Engineer: The target is the exodeoxyribonuclease 7 small subunit from Burkholderiales: MPKAPSPSSPPASEPGTPPLPANYEEAMRELEQLVVQLESGELPLEQLLAAYQRGAELLQFCNGRLEAVESQIKVLDEGMLKPWTPE

The starting nanobody is: QVQLVESGGGLVQAGGSLRLSCAASGFLFIFYTLAWFRRAPGKEREFVAAIDPFGGSTYYTDSVKGRFTISRDHAKNTVSLQMNSLRPEDTAVYYCARVLAVPLSFGEERFDYWGQGTRVTVSA

Predicted complex (target, then binder):
Amino acid sequence: MPKAPSPSSPPASEPGTPPLPANYEEAMRELEQLVVQLESGELPLEQLLAAYQRGAELLQFCNGRLEAVESQIKVLDEGMLKPWTPE
Amino acid sequence: QVQLVESGGGLVQAGGSLRLSCAASGFLFIFYTLAWFRRAPGKEREFVAAIDPFGGSTYYTDSVKGRFTISRDHAKNTVSLQMNSLRPEDTAVYYCARVLAVPLSFGEERFDYWGQGTRVTVSA
């Protein structure tokens, strides 16, 4: 008895939010798929808000990774290596 | 249908200013980095400026830093390039382009859609 996996709703229904991607490349892959879904109009109305919220989360993740790299480059360019420190 | 339509090009004297605009439609503007590229006569297309989806990070090629300012307006789905202190070397066709999220580099091969361009001529 074959059990094809049903297409399930986006993970908006789990008790916690889906974890952030492991890296920039995974975040981009997920965002590409999400944008395709949003632009296609295939998502049910009840899932649109969660999809937009996930998209924004993925964008913030991508931007944060690039800003961290840019900050490290500026530190090295000034001839100083400083360990990352919390506020 | 995806569209990027540039406007605002023209003839200006060296030292002058010009503001380019790119109207975007047919896609989820808020998820895309928008960039300006330019192609001078006889040269390859080169990166000029980019602005990330959040509008907080801007990027410029070295030859335009301090003279050009990129900005975006999410309410109007436009991206603009304010060009001050123009030089004859800035003469080119300027293109608007998009790429999803924030790319690792601004090579033109990363951008998946391009406008038709607007011509800027800076006379000596």

Where do they meet?

Analyst: On the target's helices, where hydrophobic residues such as M28, L31, V35 and L59 lie among polar and acidic ones. All three binder CDR loops take part. Numbering runs sequentially along each chain, without an antibody scheme. Every structure and outcome here is a computed prediction, judged at the interface, rather than a measurement.

Engineer: With that nanobody as the template, what does F31→M do?

Analyst: In CDR1, F31 nestles among target L31, V35, L38, Y52, G55 and L59. The variant ranks lower and has no reliable pose. Flexible methionine probably fills this hydrophobic patch less well than a ring.

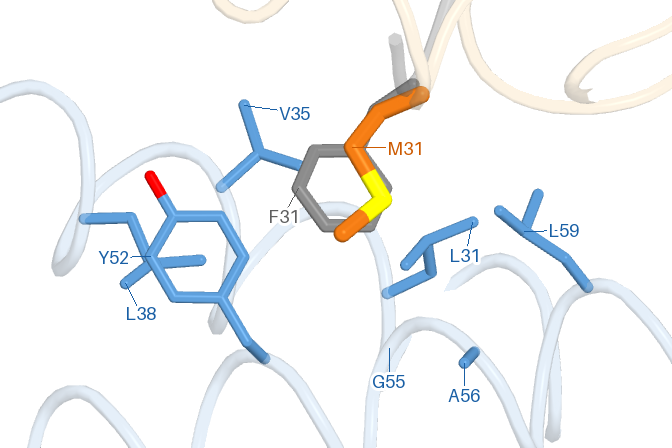
F31→M, with the old side chain gray, the new one orange, and target residues including L31, V35 and Y52 blue. Here and below, any dashes link polar atoms that lie close in one sampled model; the text counts only contacts that most of the models share.

Engineer: What about Y32→E with F54→P?

Analyst: Y32 in CDR1 grazes target V35 and E39, while F54 in CDR2 rests against target L59, Q60 and N63. The pair underperforms in silico, with uncertain placement. Repulsion from target E39 or a constrained CDR2 backbone could contribute.

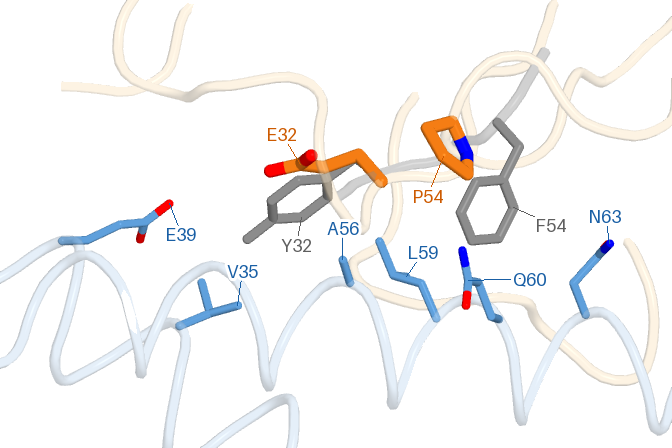
Y32→E and F54→P overlaid on the template's pose, near target V35, E39, L59 and N63.

Engineer: And F27→S with A101→F?

Analyst: F27 in CDR1 brushes target E39, and A101 in CDR3 sits against target M28. The modelled interface deteriorates, leaving no dependable pose. Phenylalanine may crowd alanine's space, though neither change is isolated.

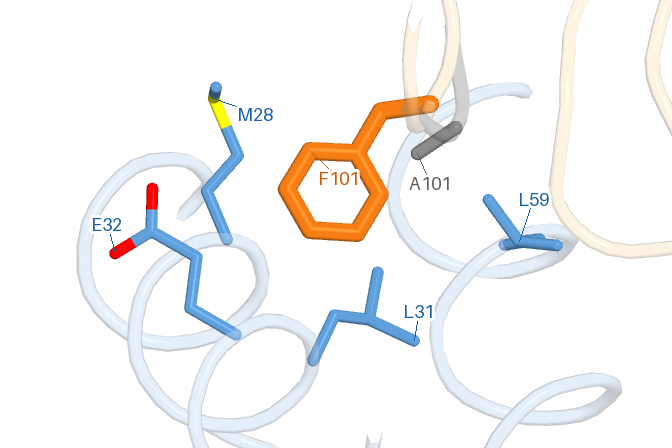
A101→F beside target M28, L31, E32 and L59.

Engineer: How do Y32→I and F54→I fare?

Analyst: They replace the same rings, near target V35 and L59 respectively. This variant ranks lower too. Its contacts are unresolved, but staying hydrophobic is apparently insufficient.

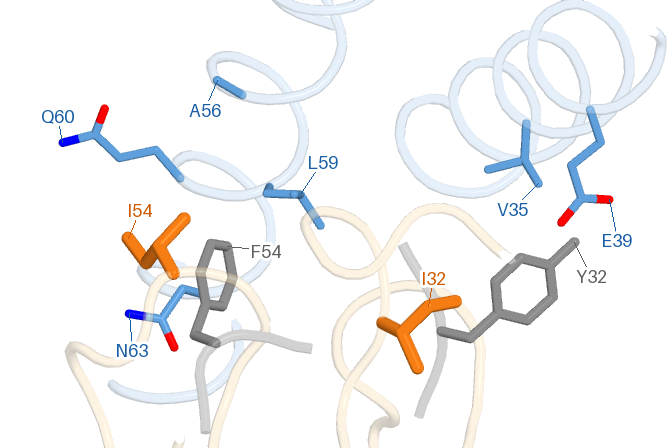
Y32→I and F54→I near target V35, E39, L59 and Q60.

Engineer: What does F31→L give?

Analyst: It removes the ring lying among target V35, Y52 and their neighbours, and underperforms in silico. No pose is trustworthy, but like methionine, leucine may lack the broad, flat face this patch suits.

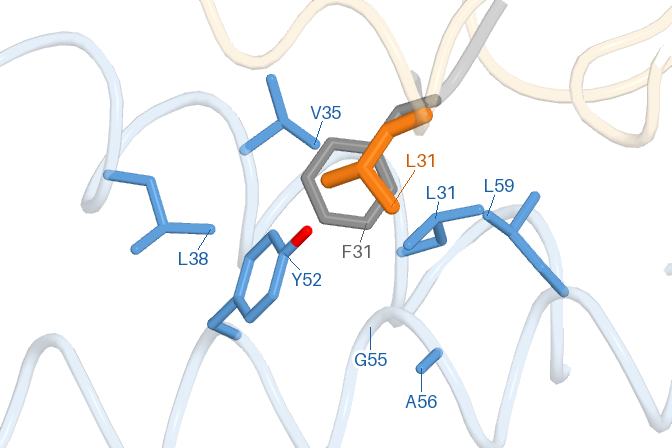
F31→L among target L31, V35, L38, Y52 and L59.

Engineer: And F27→V with I30→M?

Analyst: In CDR1, F27 skims target E39 and I30 leans on target Y52. The variant ranks about level, so the template stays. V27 makes a backbone hydrogen bond to target Y52, which M30 also touches. Binder L28 gains target V35 but loses its backbone hydrogen bond to E39, and binder F31 loses target L31 and V35. The gains and losses may cancel.

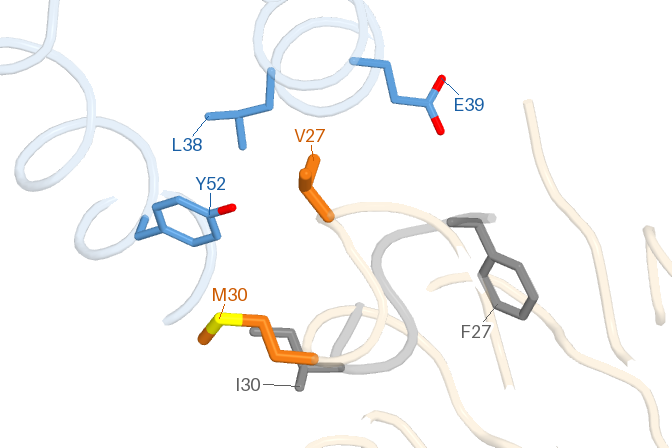
F27→V and I30→M beside target L38, E39 and Y52.

Engineer: What happens with L100→F?

Analyst: L100 in CDR3 touches target M28, L31 and E32. The modelled interface improves, and this becomes the template. F100 covers target L31, E32 and V35, so the ring probably reaches further along the helix's nonpolar face. Binder F54 gains target A56 and binder V102 gains target C62, although binder L28 loses its hydrogen bond to target E39.

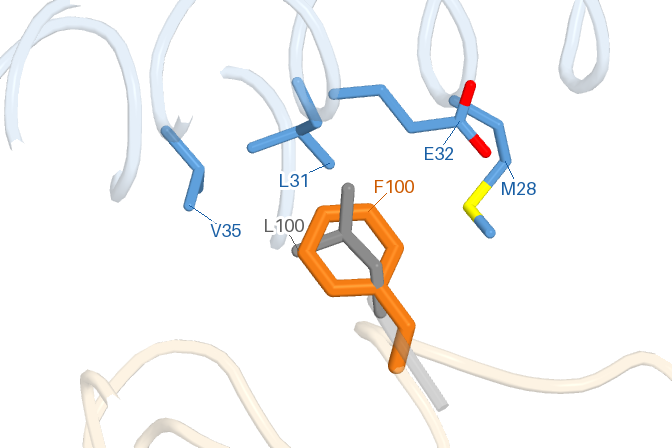
L100→F against target M28, L31, E32 and V35.

Engineer: On that template, what about L28→Y with F31→L?

Analyst: L28 in CDR1 meets target L38 and E39, beside the patch under binder F31. The variant ranks far lower, without a credible pose. F31→L was already unfavorable alone, so tyrosine's share is unclear.

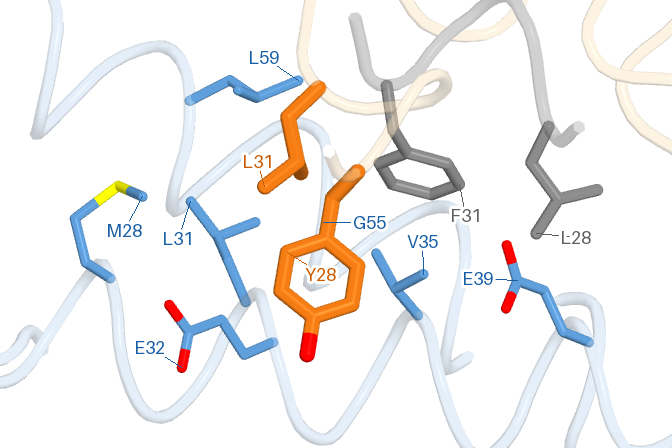
L28→Y and F31→L near target L31, V35, E39 and L59.

Engineer: And F54→H?

Analyst: F54 now lies against target A56 and L59. The modelled interface deteriorates sharply, and placement is uncertain. A more polar ring may be poorly suited to these nonpolar neighbours.

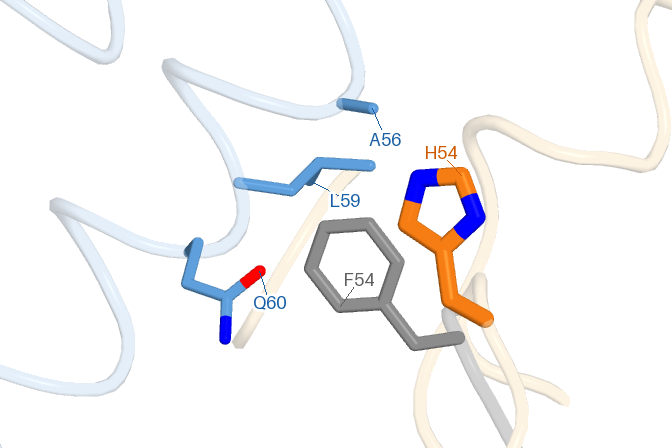
F54→H beside target A56, L59 and Q60.

Engineer: How does F100→W do?

Analyst: F100 spans target L31, E32 and V35. Tryptophan underperforms badly in silico. No pose holds up, perhaps because the double ring exceeds the available room.

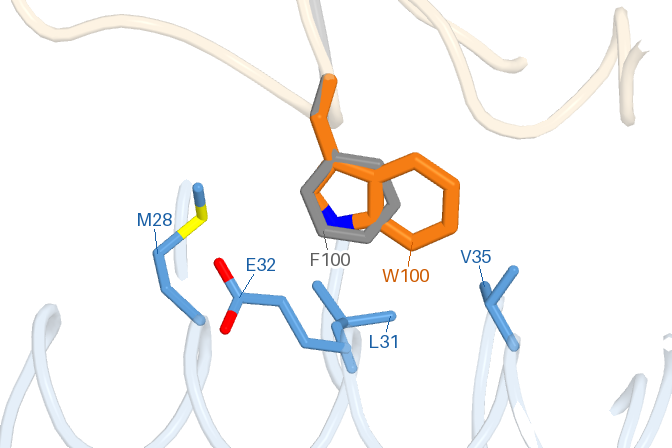
F100→W overlaid on the template's pose, with target M28, L31, E32 and V35.

Engineer: What about T58→W with P103→Y?

Analyst: T58 in CDR2 has no consistent target contact, and P103 in CDR3 only brushes target Y24 and L66. The pair ranks much lower, with no settled pose. Those sparse contacts don't explain the drop.

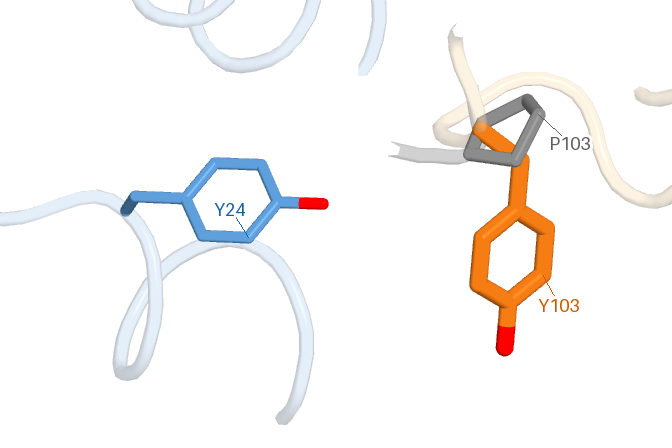
P103→Y near target Y24.

Engineer: And A101→G?

Analyst: A101 rests on target M28. The modelled interface deteriorates greatly, leaving the contacts undefined. Losing the methyl may both open a gap and loosen CDR3.

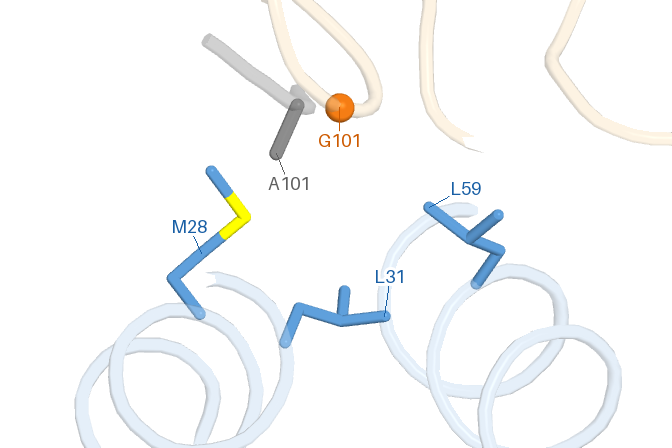
A101→G near target M28, L31 and L59.

Engineer: What do F54→G and P103→G do together?

Analyst: F54 covers target A56 and L59, while P103 skirts target Y24 and L66. The variant ranks far lower and cannot be placed reliably. Added loop flexibility could be responsible, but the two effects can't be separated.

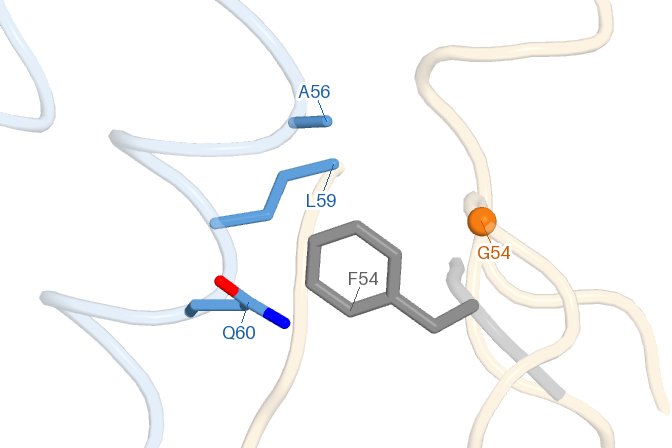
F54→G beside target A56, L59 and Q60.

Engineer: And P103→Y alone?

Analyst: P103 makes only glancing contact with target Y24 and L66. The change underperforms heavily in silico, again without a clear pose, so it is damaging even without T58→W. Proline's restricted backbone may hold CDR3 in shape.

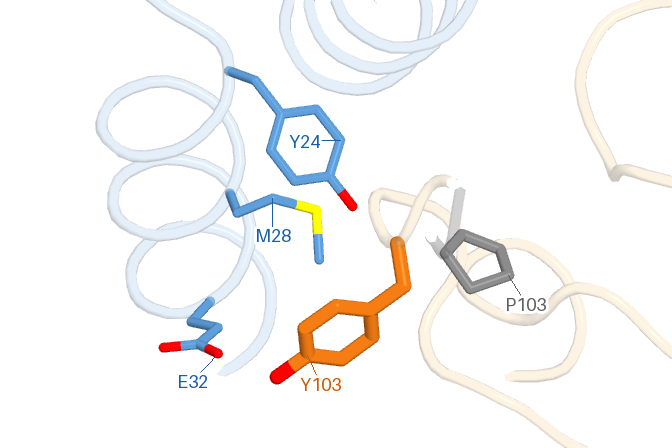
P103→Y overlaid on the template's pose, near target Y24, M28 and E32.

Engineer: How about Y59→T with F100→I?

Analyst: Y59 in CDR2 hydrogen-bonds to target N63, and F100 lies over target L31, E32 and V35. The variant ranks lower, its pose unresolved. Either shorter side chain might fail to reach its partners.

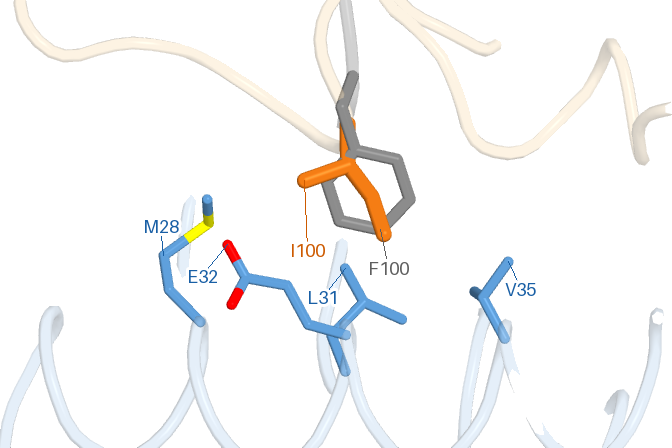
F100→I against target M28, L31, E32 and V35.

Engineer: And F54→L with P103→G?

Analyst: F54 contacts target A56 and L59, and P103 grazes target Y24 and L66. The modelled interface deteriorates markedly, with no convincing placement. Losing proline is again a plausible cause, though leucine may contribute.

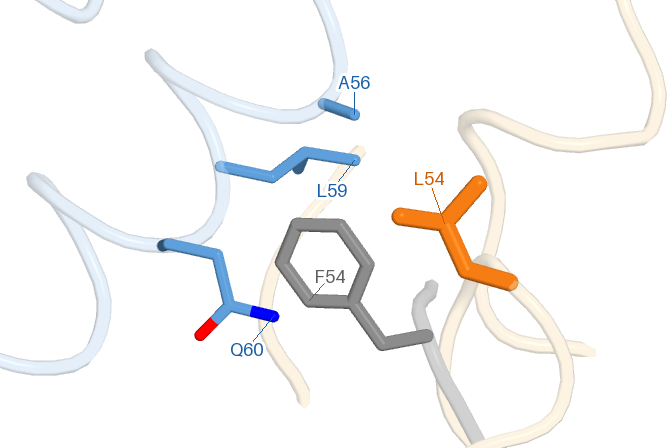
F54→L beside target A56, L59 and Q60.

Engineer: What does D52→R do?

Analyst: D52 in CDR2 just reaches target N63. The variant strongly outperforms the template in silico and replaces it. R52 lies along target L66 and forms a salt bridge with E70. Binder P53 gains a backbone hydrogen bond to target N63, and binder Y59 touches and hydrogen-bonds to target E70. A long, positive side chain probably suits this acidic stretch better than a short, negative one.

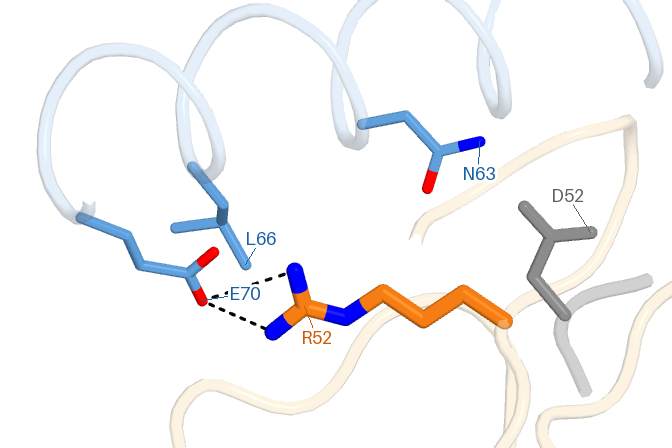
D52→R with target N63, L66 and E70.

Engineer: From there, what about G56→N with V102→T?

Analyst: G56 in CDR2 skims target N63 and E67. V102 in CDR3 sits against target C62, N63 and L66, with a backbone hydrogen bond to Y24. The pair ranks far lower. T102 keeps that bond but loses the packing, and N56 finds no steady partner, although binder L28 regains its bond to target E39. Swapping valine's methyl for a hydroxyl likely spoils a nonpolar fit, but losing glycine may matter too.

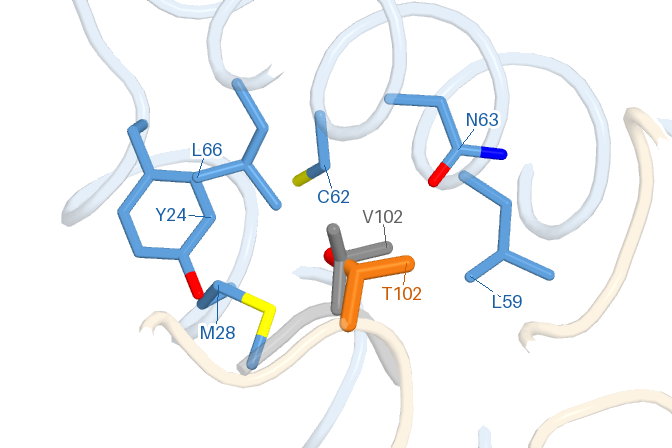
V102→T among target Y24, C62, N63 and L66.

Engineer: And F54→G with Y59→R?

Analyst: F54 rests on target A56 and L59, and Y59 touches and hydrogen-bonds to target E70. The modelled interface improves, and both changes enter the template. G54 makes a backbone hydrogen bond to target N63, R59 forms a salt bridge with target E70, and binder L28 recovers its bond to target E39. Binder R52 loses its salt bridge, S57 its hydrogen bond to target E67, and V102 its contact with target L66.

Glycine may let the backbone approach while arginine takes over the charge pairing, but neither earns the credit alone. F54→G ranked far lower alongside P103→G on an earlier template, so context seems to matter.

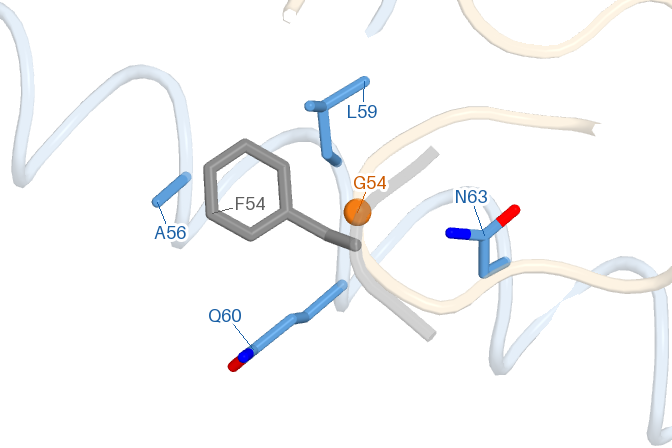
F54→G near target A56, L59, Q60 and N63.

Engineer: Which design is best overall?

Analyst: The one carrying L100→F, D52→R, F54→G and Y59→R, which ranks far higher than the start and has a confidently predicted interface: QVQLVESGGGLVQAGGSLRLSCAASGFLFIFYTLAWFRRAPGKEREFVAAIRPGGGSTRYTDSVKGRFTISRDHAKNTVSLQMNSLRPEDTAVYYCARVFAVPLSFGEERFDYWGQGTRVTVSA

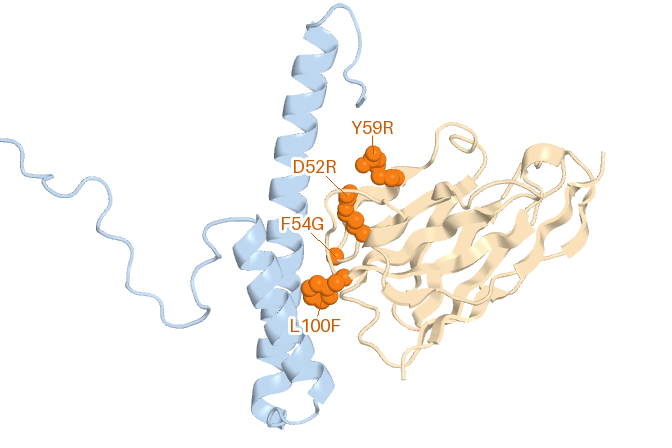
The final complex, with the target pale blue, the binder pale orange and side chains that differ from the start as orange spheres.

Engineer: What does this target want from a binder?

Analyst: The predictions favor closely fitted hydrophobic side chains across its helices. Phenylalanine suits binder positions 31 and 100, alanine at 101 fits against target M28, and valine at 102 meets target C62 while its backbone bonds to target Y24. Around them, binder L28, I30, P53 and L104 cover target L38, Y52, L59 and Y24 respectively.

They also favor positive charge in CDR2, with binder R52 along target L66 and binder R59 paired with target E70. In that setting, binder position 54 can be glycine, bonding to target N63 through the backbone.

In the binder, they disfavor methionine or leucine at 31, aspartate at 52, histidine at 54, tryptophan at 100 and glycine at 101, and possibly a polar residue at 102. They also favor keeping P103, despite how little of the target it touches.